# A minibinder against a Taenia asiatica C2 domain-containing protein

The target was a C2 domain-containing protein from the tapeworm Taenia asiatica, possibly a single domain of it.

Target sequence: MQPGPNPFRAPIILNVYIKYDERKQALDVLVRNLQNTPLNRKVRVNTKFLLPTCPQLMENKKLLKRFRSRERCSDGVVIVDARRTSKKRGPNPHFNEDFHFTPLIARDVKMGKLIFEIYEVKKKHKSFLGTIELCGSEIELKCDMAYSLYLHNPTAPRLRRRRHHRHRRRRHRRHHRTVSDL

Starting 68-residue binder: MIKAKIVKSRIAFNEDTKQYIIHFKDEKGEKYELRPKNKKEMRKIVDEALKAADKGEEYELPEEYLIK

Co-folded model of the target and the binder:
């Protein structure tokens, strides 16, 4: 991000490795790290793989039986799985967490999409920073690929307590009596 | 010269071939694929595109790297 008059935040960058293992029918997603997240804020990446409902999917009873769908989207998609990273502090949090989406044949991967949801976690609530989609047609299945996915214009400024909720308190108590041992 | 207002960016690196691939999408939904020769050229392209996007300006696509 450049200093200057730009009112927009630098894009958040999500770095992942993606490979497909045809023998295991597994799409492996390594969520490596984020860049340009809010300073000193805990963030998470929620990774979902979605498939459209279609005749080919409905004919693959083994795949349907193995889905961990928690919800059906009303727009005709099925959530194959959703995995969350640990929480890490910005601005360059490293997760290095592997997620395995299985079983998926190559056709299913190409018809589906990966969704990365990036959010800030505060105590008991979360603030959404944005979503990145990677369509299955954009995933290379025959090679190990590293992707840098850019989230332009992350949403919502950091939630901060308003000034009138802060009590002005006294200060200036630190007089130094320093014991420097060690 | 092709100019586009870039709203989405993605960089892929093929670990097998060591090749970089840049995908841009403009505000009209048009998609562009660029294949820079190395990391230095990839970084230059991406940084210039992001700088233009930050200013709300069109980015002039380097046609020598464009794939149809």
């Amino acid at each position: 991000m450049q200093p200057g008059p730009n009112p927009f935040r630098a894009p958040i960058i999500l770095n992942v490795y993606i490979k497909y293992d045809e023998r295991k029918q597994a799409l492996d997603v390594l969520v490596r790290n984020l860049q340009n997240t809010p300073l000193n804020r805990k963030v998470r990446v929620n990774t979902k793989f979605l498939l459209p409902t279609c005749p080919q999917l409905m004919e693959n009873k083994k795949l349907l039986k193995r889905f961990r769908s928690r919800e059906r989207c009303s727009d005709g998609v099925v959530i194959v799985d959703a995995r969350r990273t640990s929480k890490k502090r910005g601005p360059n949090p490293h997760f290095n967490e592997d997620f395995h989406f299985t079983p998926l044949i190559a056709r299913d991967v190409k018809m589906g999409k990966l969704i990365f949801e990036i959010y800030e976690v505060k105590k008991k609530h979360k603030s959404f920073l944005g979503t990145i989609e990677l369509c299955g047609s954009e995933i290379e299945l025959k090679c190990d690929m590293a992707y840098s996915l850019y989230l332009h214009n992350p949403t919502a400024p950091r939630l901060r307590r308003r000034r009138h909720h802060r009590h002005r308190r006294r200060r200036h108590r630190r007089h130094h009596r320093t014991v420097s041992d060690l | 010269m092709i100019k586009a207002k870039i709203v989405k960016s993605r960089i892929a690196f093929n670990e097998d071939t060591k090749q970089y691939i840049i995908h841009f999408k403009d505000e009209k939904g048009e998609k562009y694929e660029l294949r820079p020769k190395n990391k230095k050229e990839m970084r230059k392209i991406v940084d210039e595109a992001l700088k233009a996007a930050d200013k709300g300006e069109e980015y002039e696509l380097p046609e020598e790297y464009l794939i149809k």

The site centred on a target strand running from Met145 to Tyr150, with Asp144 and His152 in the flanking loops. The binder's first strand paired with it through backbone hydrogen bonds, and its first helix lay against Tyr150. All structures and outcomes here are a model's predictions, unverified by measurement.

Each mutant was built on and compared with the template, the best design up to that point. Residues numbered above 100 are the target's, and the rest are the binder's unless stated.

## The first strand and the helix beside it

Val7Pro + Ala12Trp changed a valine that grazed His152 and an alanine resting on Tyr147. Think of the pair as a large predicted downgrade to binding. The model found no dependable pose. Proline may have disrupted the strand, or tryptophan may have been too bulky.

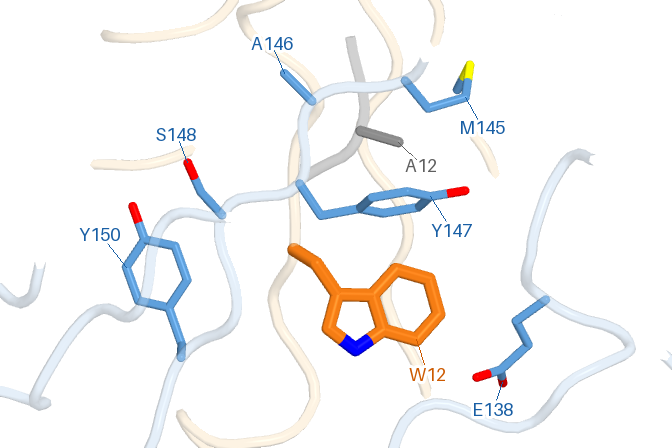
Ala12Trp laid onto the template's pose near target Tyr147, with the old side chain gray, the new one orange and target residues blue. In every panel, a dashed line is a polar contact in that particular model; a bond that most other predictions lack is treated as absent in the text.

Phe13Leu + Val46Ile + Leu50Ala altered a backbone partner of Ala146 and helix residues lying against Tyr150, with Leu50 also reaching target Pro11. These mutations may render the binder less potent than the template. Its placement became uncertain, possibly because alanine left Tyr150 less covered.

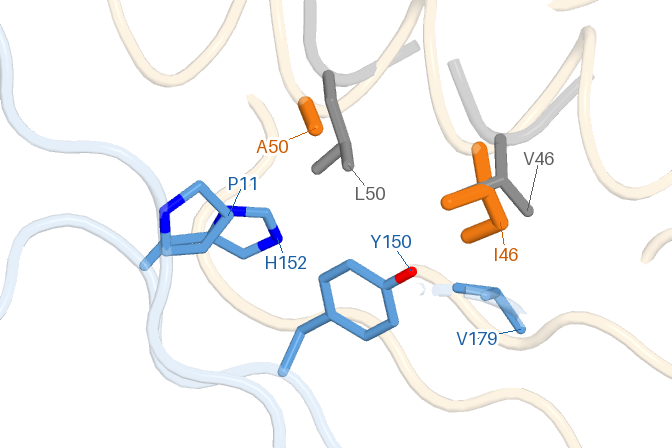
Leu50Ala and Val46Ile near target Pro11 and Tyr150.

Ser9His + Ile11Tyr replaced backbone partners of Tyr150 and Ser148, respectively. Both touched Tyr150, and Ser9 also hydrogen-bonded to His152. What this produced in the model was much weaker binding. No reliable pose emerged, and the added rings may have crowded Tyr150.

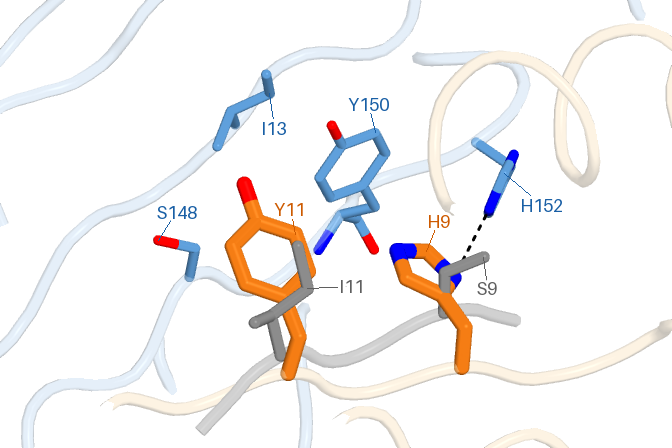
Ile11Tyr and Ser9His near target Ser148, Tyr150 and His152.

Ser9Asp + Arg10His + Val46Ile revisited Ser9 and Val46 beside Tyr150. It also replaced an arginine that lay across Leu134 and Leu149 and formed a salt bridge with Glu138. Think of it as a large computed downgrade. The binder could not be placed with assurance. Removing positive charge and adding negative charge may have suited this acidic neighbourhood poorly.

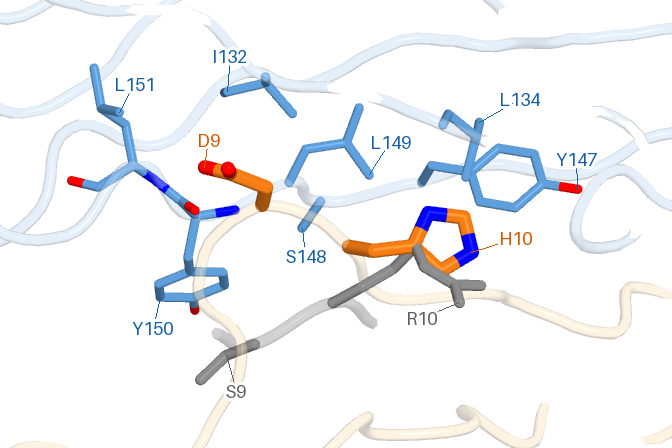
Arg10His and Ser9Asp laid onto the template's pose near target Leu134, Leu149 and Tyr150.

## The strand and loop facing Asp144 and Glu138

Phe13Leu + Asp16Phe changed the backbone partner of Ala146 and an aspartate close to the like-charged Asp144. The model suggested a less potent binder. Its pose was unresolved, leaving no contacts to explain why. Both mutants containing Leu13 fell behind, though neither isolated it.

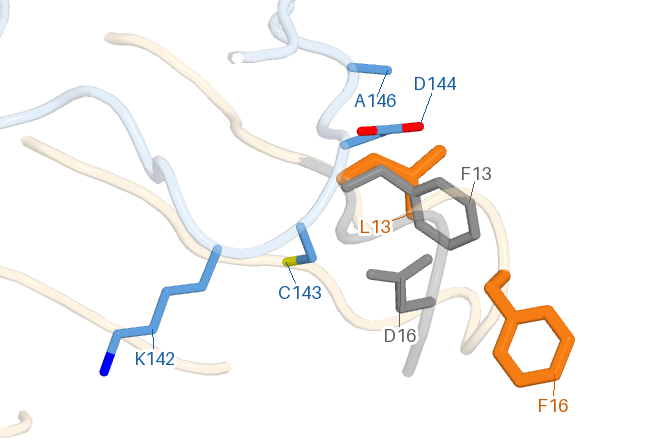
Phe13Leu and Asp16Phe near target Asp144 and Ala146.

Arg10Met + Asn14Val replaced Glu138's arginine partner and an asparagine touching Cys143 and Met145. The predicted result was weaker binding. Met10 kept the arginine's neighbours and added Tyr147, but could form no salt bridge, while Val14 retained only Met145. The pose shifted and Glu15 lost its backbone hydrogen bond with Asp144, so the extra hydrophobic contact apparently did not compensate.

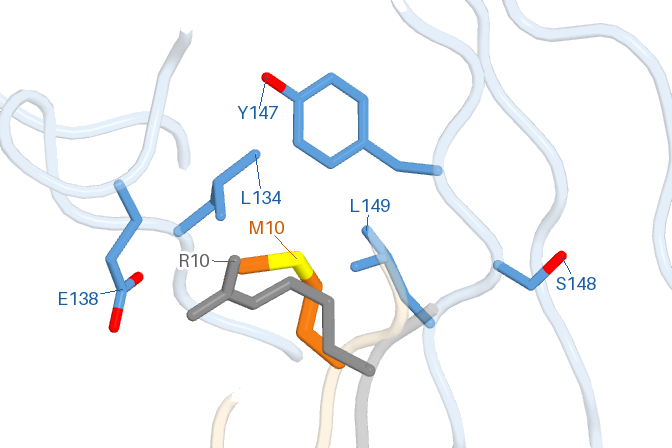
Arg10Met near target Leu134, Glu138, Tyr147 and Leu149.

Arg10Glu + Lys51Arg reversed the charge facing Glu138 and changed a helix lysine with no lasting target contact. Think of this as a predicted downgrade. Glu10 still touched Leu149 but sat near Glu138, where repulsion was a likely cost. Arg51 stayed clear of the target, Ser9 gained contact with His152, and Glu15 again let go of Asp144.

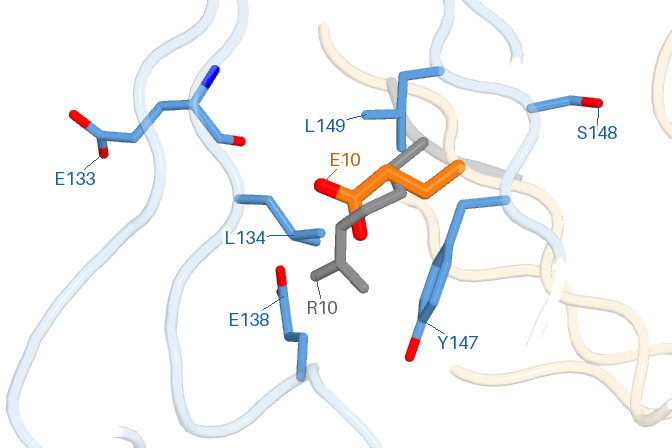
Arg10Glu near target Glu138 and Leu149.

Lys8Tyr + Ile11Pro + Glu15Ile changed a lysine brushing His152 and the backbone partners of Ser148 and Asp144. The model rendered this binder far less potent. No pose was trustworthy. Proline lacks a backbone NH, which plausibly broke the pairing with Ser148.

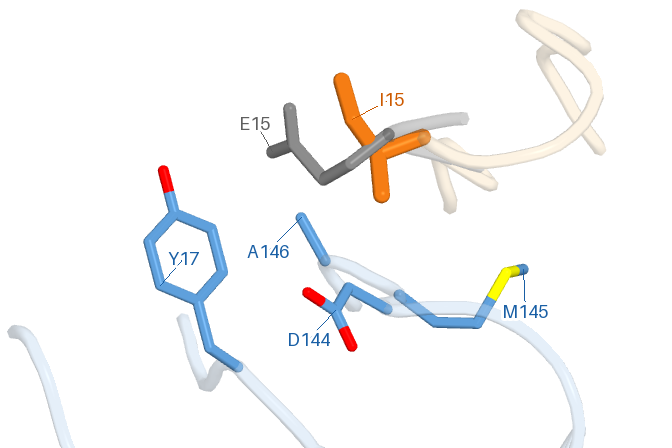
Glu15Ile laid onto the template's pose near target Tyr17 and Asp144.

## Around Ser148 and Tyr150

Ile11His + Lys31Ser replaced the isoleucine lying on Ser148 and Tyr150 and a third-strand lysine salt-bridged to Glu138. What the pair produced was much tighter predicted binding, and it became the template. His11 kept the old contacts and added a hydrogen bond to Tyr150, while Asp16 gained one to the Asp144 backbone. Ser31 made no lasting contact. A compact polar ring seemed to suit Tyr150, though the mutations were not tested separately.

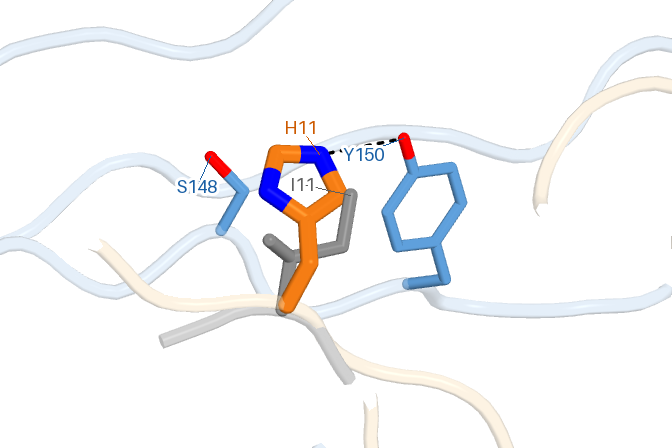
Ile11His beside target Ser148 and Tyr150.

Lys8Leu + His11Val removed that histidine and a lysine now hydrogen-bonded to the Glu133 backbone. Think of it as a modelled downgrade. Val11 kept only the backbone pairing with Ser148, Leu8 merely grazed His152, and Asp16 lost Cys143 and Asp144. New contacts from Ser9 and Leu50 to His152 apparently could not offset the lost hydrogen bonds.

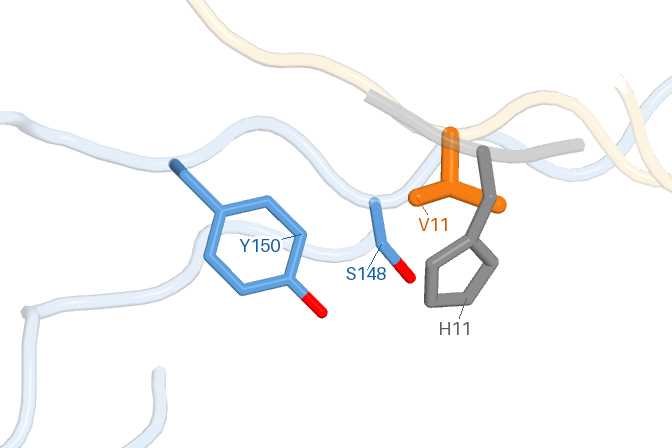
His11Val beside target Ser148 and Tyr150.

Lys8Leu + His11Val + Glu27Asp repeated those mutations and shortened a loop glutamate with no stable target contact. This too was predicted to render the binder less potent than the template. Asp27 stayed off the target. Val11 touched Tyr150 this time but could not hydrogen-bond to it, suggesting that hydrophobic contact there was not enough.

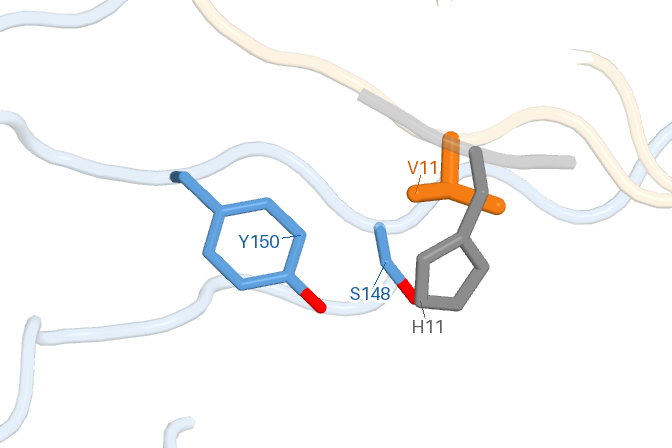
His11Val, in the mutant carrying Glu27Asp, beside target Ser148 and Tyr150.

His11Tyr + Asp54Phe enlarged the ring beside Tyr150 and replaced a helix aspartate that touched target Phe8 and hydrogen-bonded to its backbone. The computed result was far weaker binding. As with the earlier Tyr11 mutant, no clear pose formed, hinting that tyrosine was too long for this position.

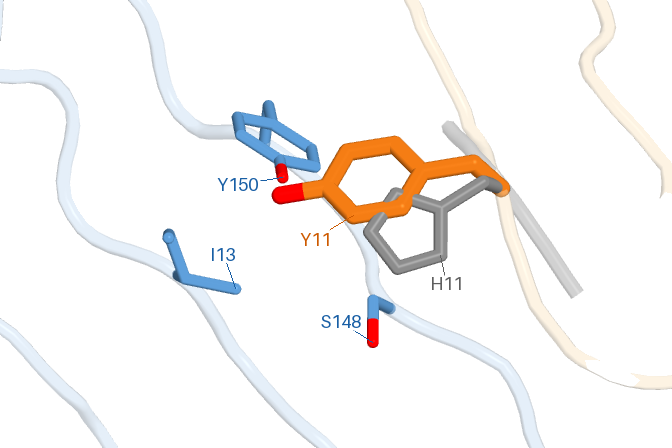
His11Tyr laid onto the template's pose near target Ser148 and Tyr150.

## The edges of the site

Lys8Arg + Ala12Gln + Asp54Tyr changed the residues contacting Glu133, Tyr147 and target Phe8, respectively. Think of it as roughly neutral for predicted binding, with the template unchanged. Gln12 reached Met145 as well as Tyr147, while Arg8 only skimmed Glu133 and His152. Tyr54 lay against target Pro7 and Phe8 and hydrogen-bonded to the backbone of target Asn6 and Pro7. Such gains may have been cancelled as Asn14 lost Cys143 and Glu15 lost Asp144.

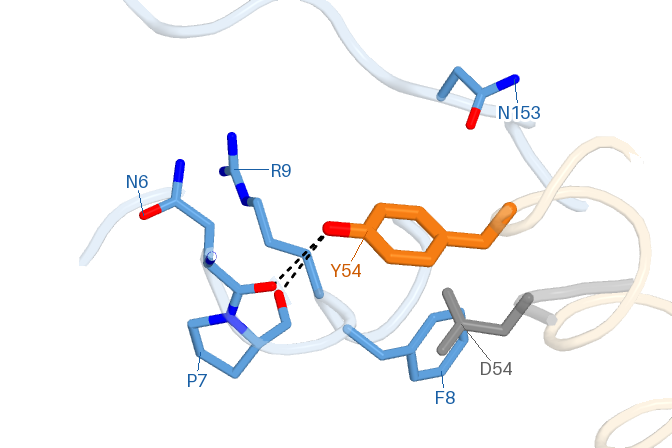
Asp54Tyr near target Asn6, Pro7 and Phe8.

Val7Thr + Ser9Gln + Asp16Asn changed the valine grazing His152, the serine bonded to Tyr150 and His152, and the aspartate beside Cys143 and Asp144. The model rendered this binder more potent, and it became the template. Asn16 kept the Cys143 contact and the bond to the Asp144 backbone without the like charge, a plausible source of the gain. Gln9 lost backbone pairing with Tyr150 but still touched it and made a backbone hydrogen bond to His152. Lys8 settled against His152, which Thr7 only brushed. No mutation could be credited alone.

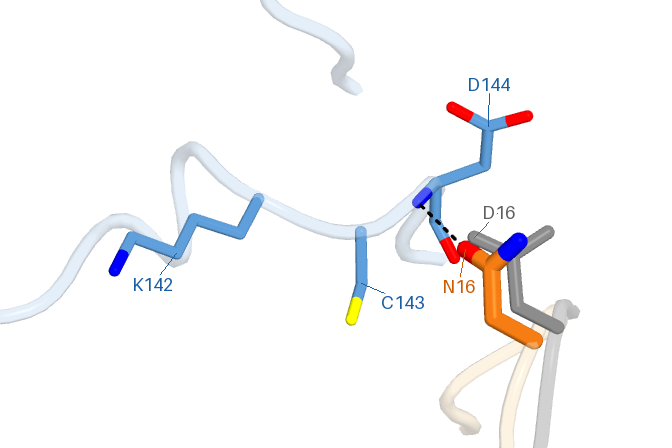
Asp16Asn near target Cys143 and Asp144.

## The paired strand and its adjoining loop

Lys8Arg + Arg10Pro + His11Gly replaced residues lying against His152, Leu149, and Ser148 and Tyr150, respectively. What this produced in the model was much weaker binding. The pose was indeterminate. Adjacent proline and glycine probably destabilized the strand, besides removing the histidine's hydrogen bond.

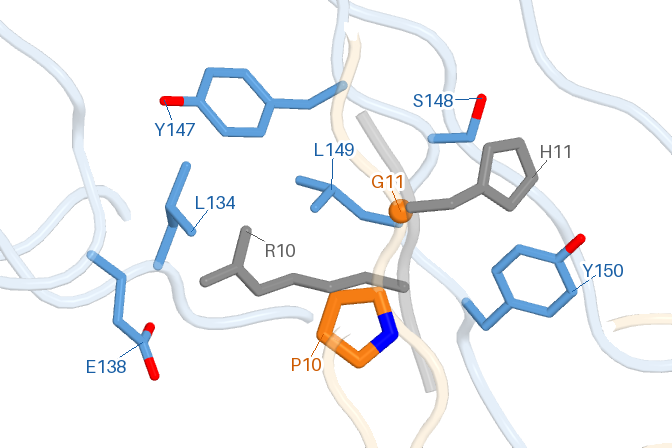
His11Gly and Arg10Pro laid onto the template's pose near target Ser148, Leu149 and Tyr150.

His11Val + Glu27Asp exchanged the histidine bonded to Tyr150 and the non-contacting loop glutamate, this time keeping Lys8. Think of it as a large predicted downgrade. Val11 held only the Ser148 backbone, and Lys8 and Gln9 lost their hold on His152. Since adding Glu27Asp had made little apparent difference earlier, losing the histidine was the likely cause.

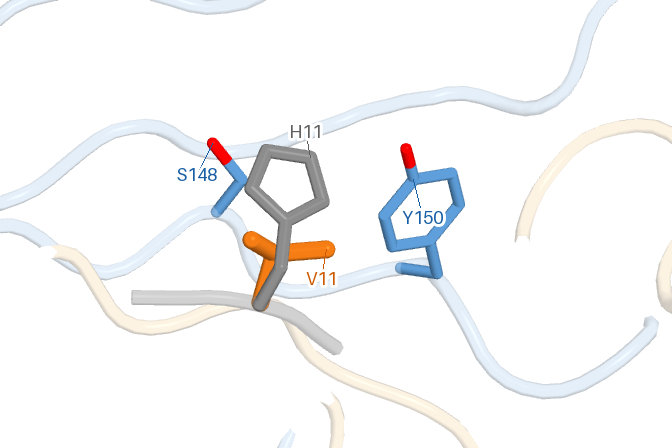
His11Val, in the mutant retaining Lys8, beside target Ser148 and Tyr150.

Asn16Gln + Glu57Asp lengthened the amide beside Cys143 and Asp144 and shortened a loop glutamate with no persistent target contact. The binder was predicted to be about equally potent, and the template stood. Gln16 kept the old contacts and added a hydrogen bond to Asp144, while Asp57 stayed clear. Either neutral amide seemed adequate.

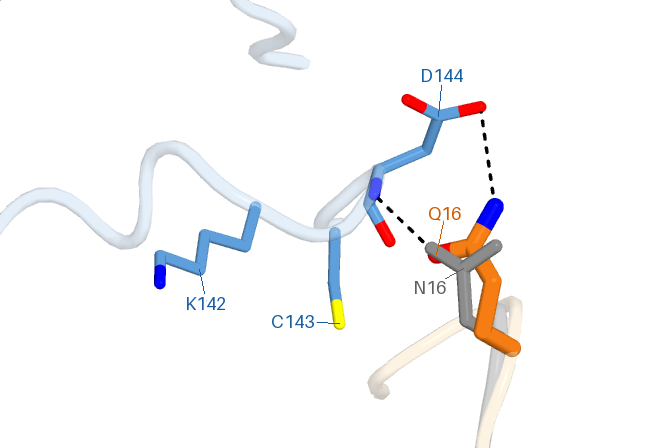
Asn16Gln near target Cys143 and Asp144.

His11Ile + Asn14Asp + Lys40Glu restored the original isoleucine beside Tyr150, acidified the asparagine touching Cys143 and Met145, and reversed a non-contacting helix charge. The predicted result was far weaker binding. No credible pose remained. Losing the Tyr150 hydrogen bond and adding negative charge near Asp144 may both have contributed.

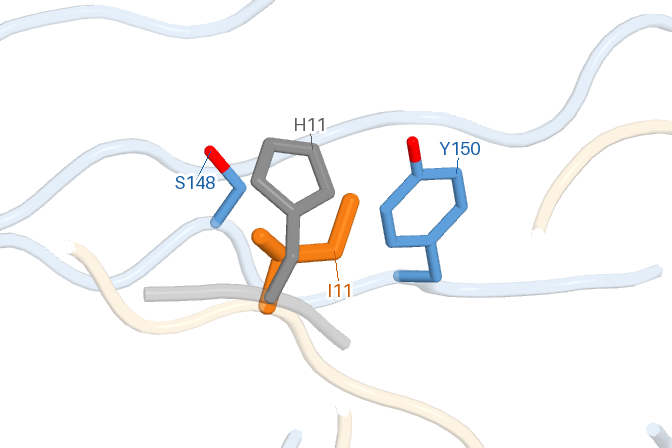
His11Ile beside target Ser148 and Tyr150.

## What the target wants

The best design carried Val7Thr + Ser9Gln + Ile11His + Asp16Asn + Lys31Ser. It was predicted to bind far better than the start, with a confidently modelled interface.

Final sequence: MIKAKITKQRHAFNENTKQYIIHFKDEKGESYELRPKNKKEMRKIVDEALKAADKGEEYELPEEYLIK

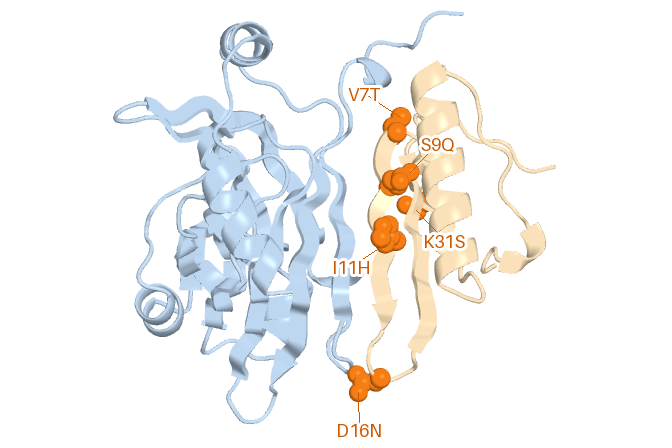
The final complex, target pale blue and binder pale orange, with side chains differing from the start as orange spheres.

The predictions favored an intact binder strand, with positions 11, 13 and 15 pairing with the backbone of Ser148, Ala146 and Asp144. The clearest side-chain preference was histidine at 11, which both touched Tyr150 and hydrogen-bonded to it. Val46 and Leu50 gave that tyrosine hydrophobic cover, while Gln9 and Lys8 extended the interface to His152.

Near Cys143 and Asp144, the model favored neutral amides: asparagine at 14, and asparagine or glutamine at 16. Position 12 accommodated alanine or glutamine against Tyr147. Phe13 and Arg10 were best retained, although the final arginine lay against Leu149 without its original salt bridge.

The predictions argued against proline or glycine in the strand, tyrosine or aliphatic residues at 11, tryptophan at 12, and added acidic side chains near Glu138 or Asp144. Because every mutant combined mutations, these preferences remain inferences.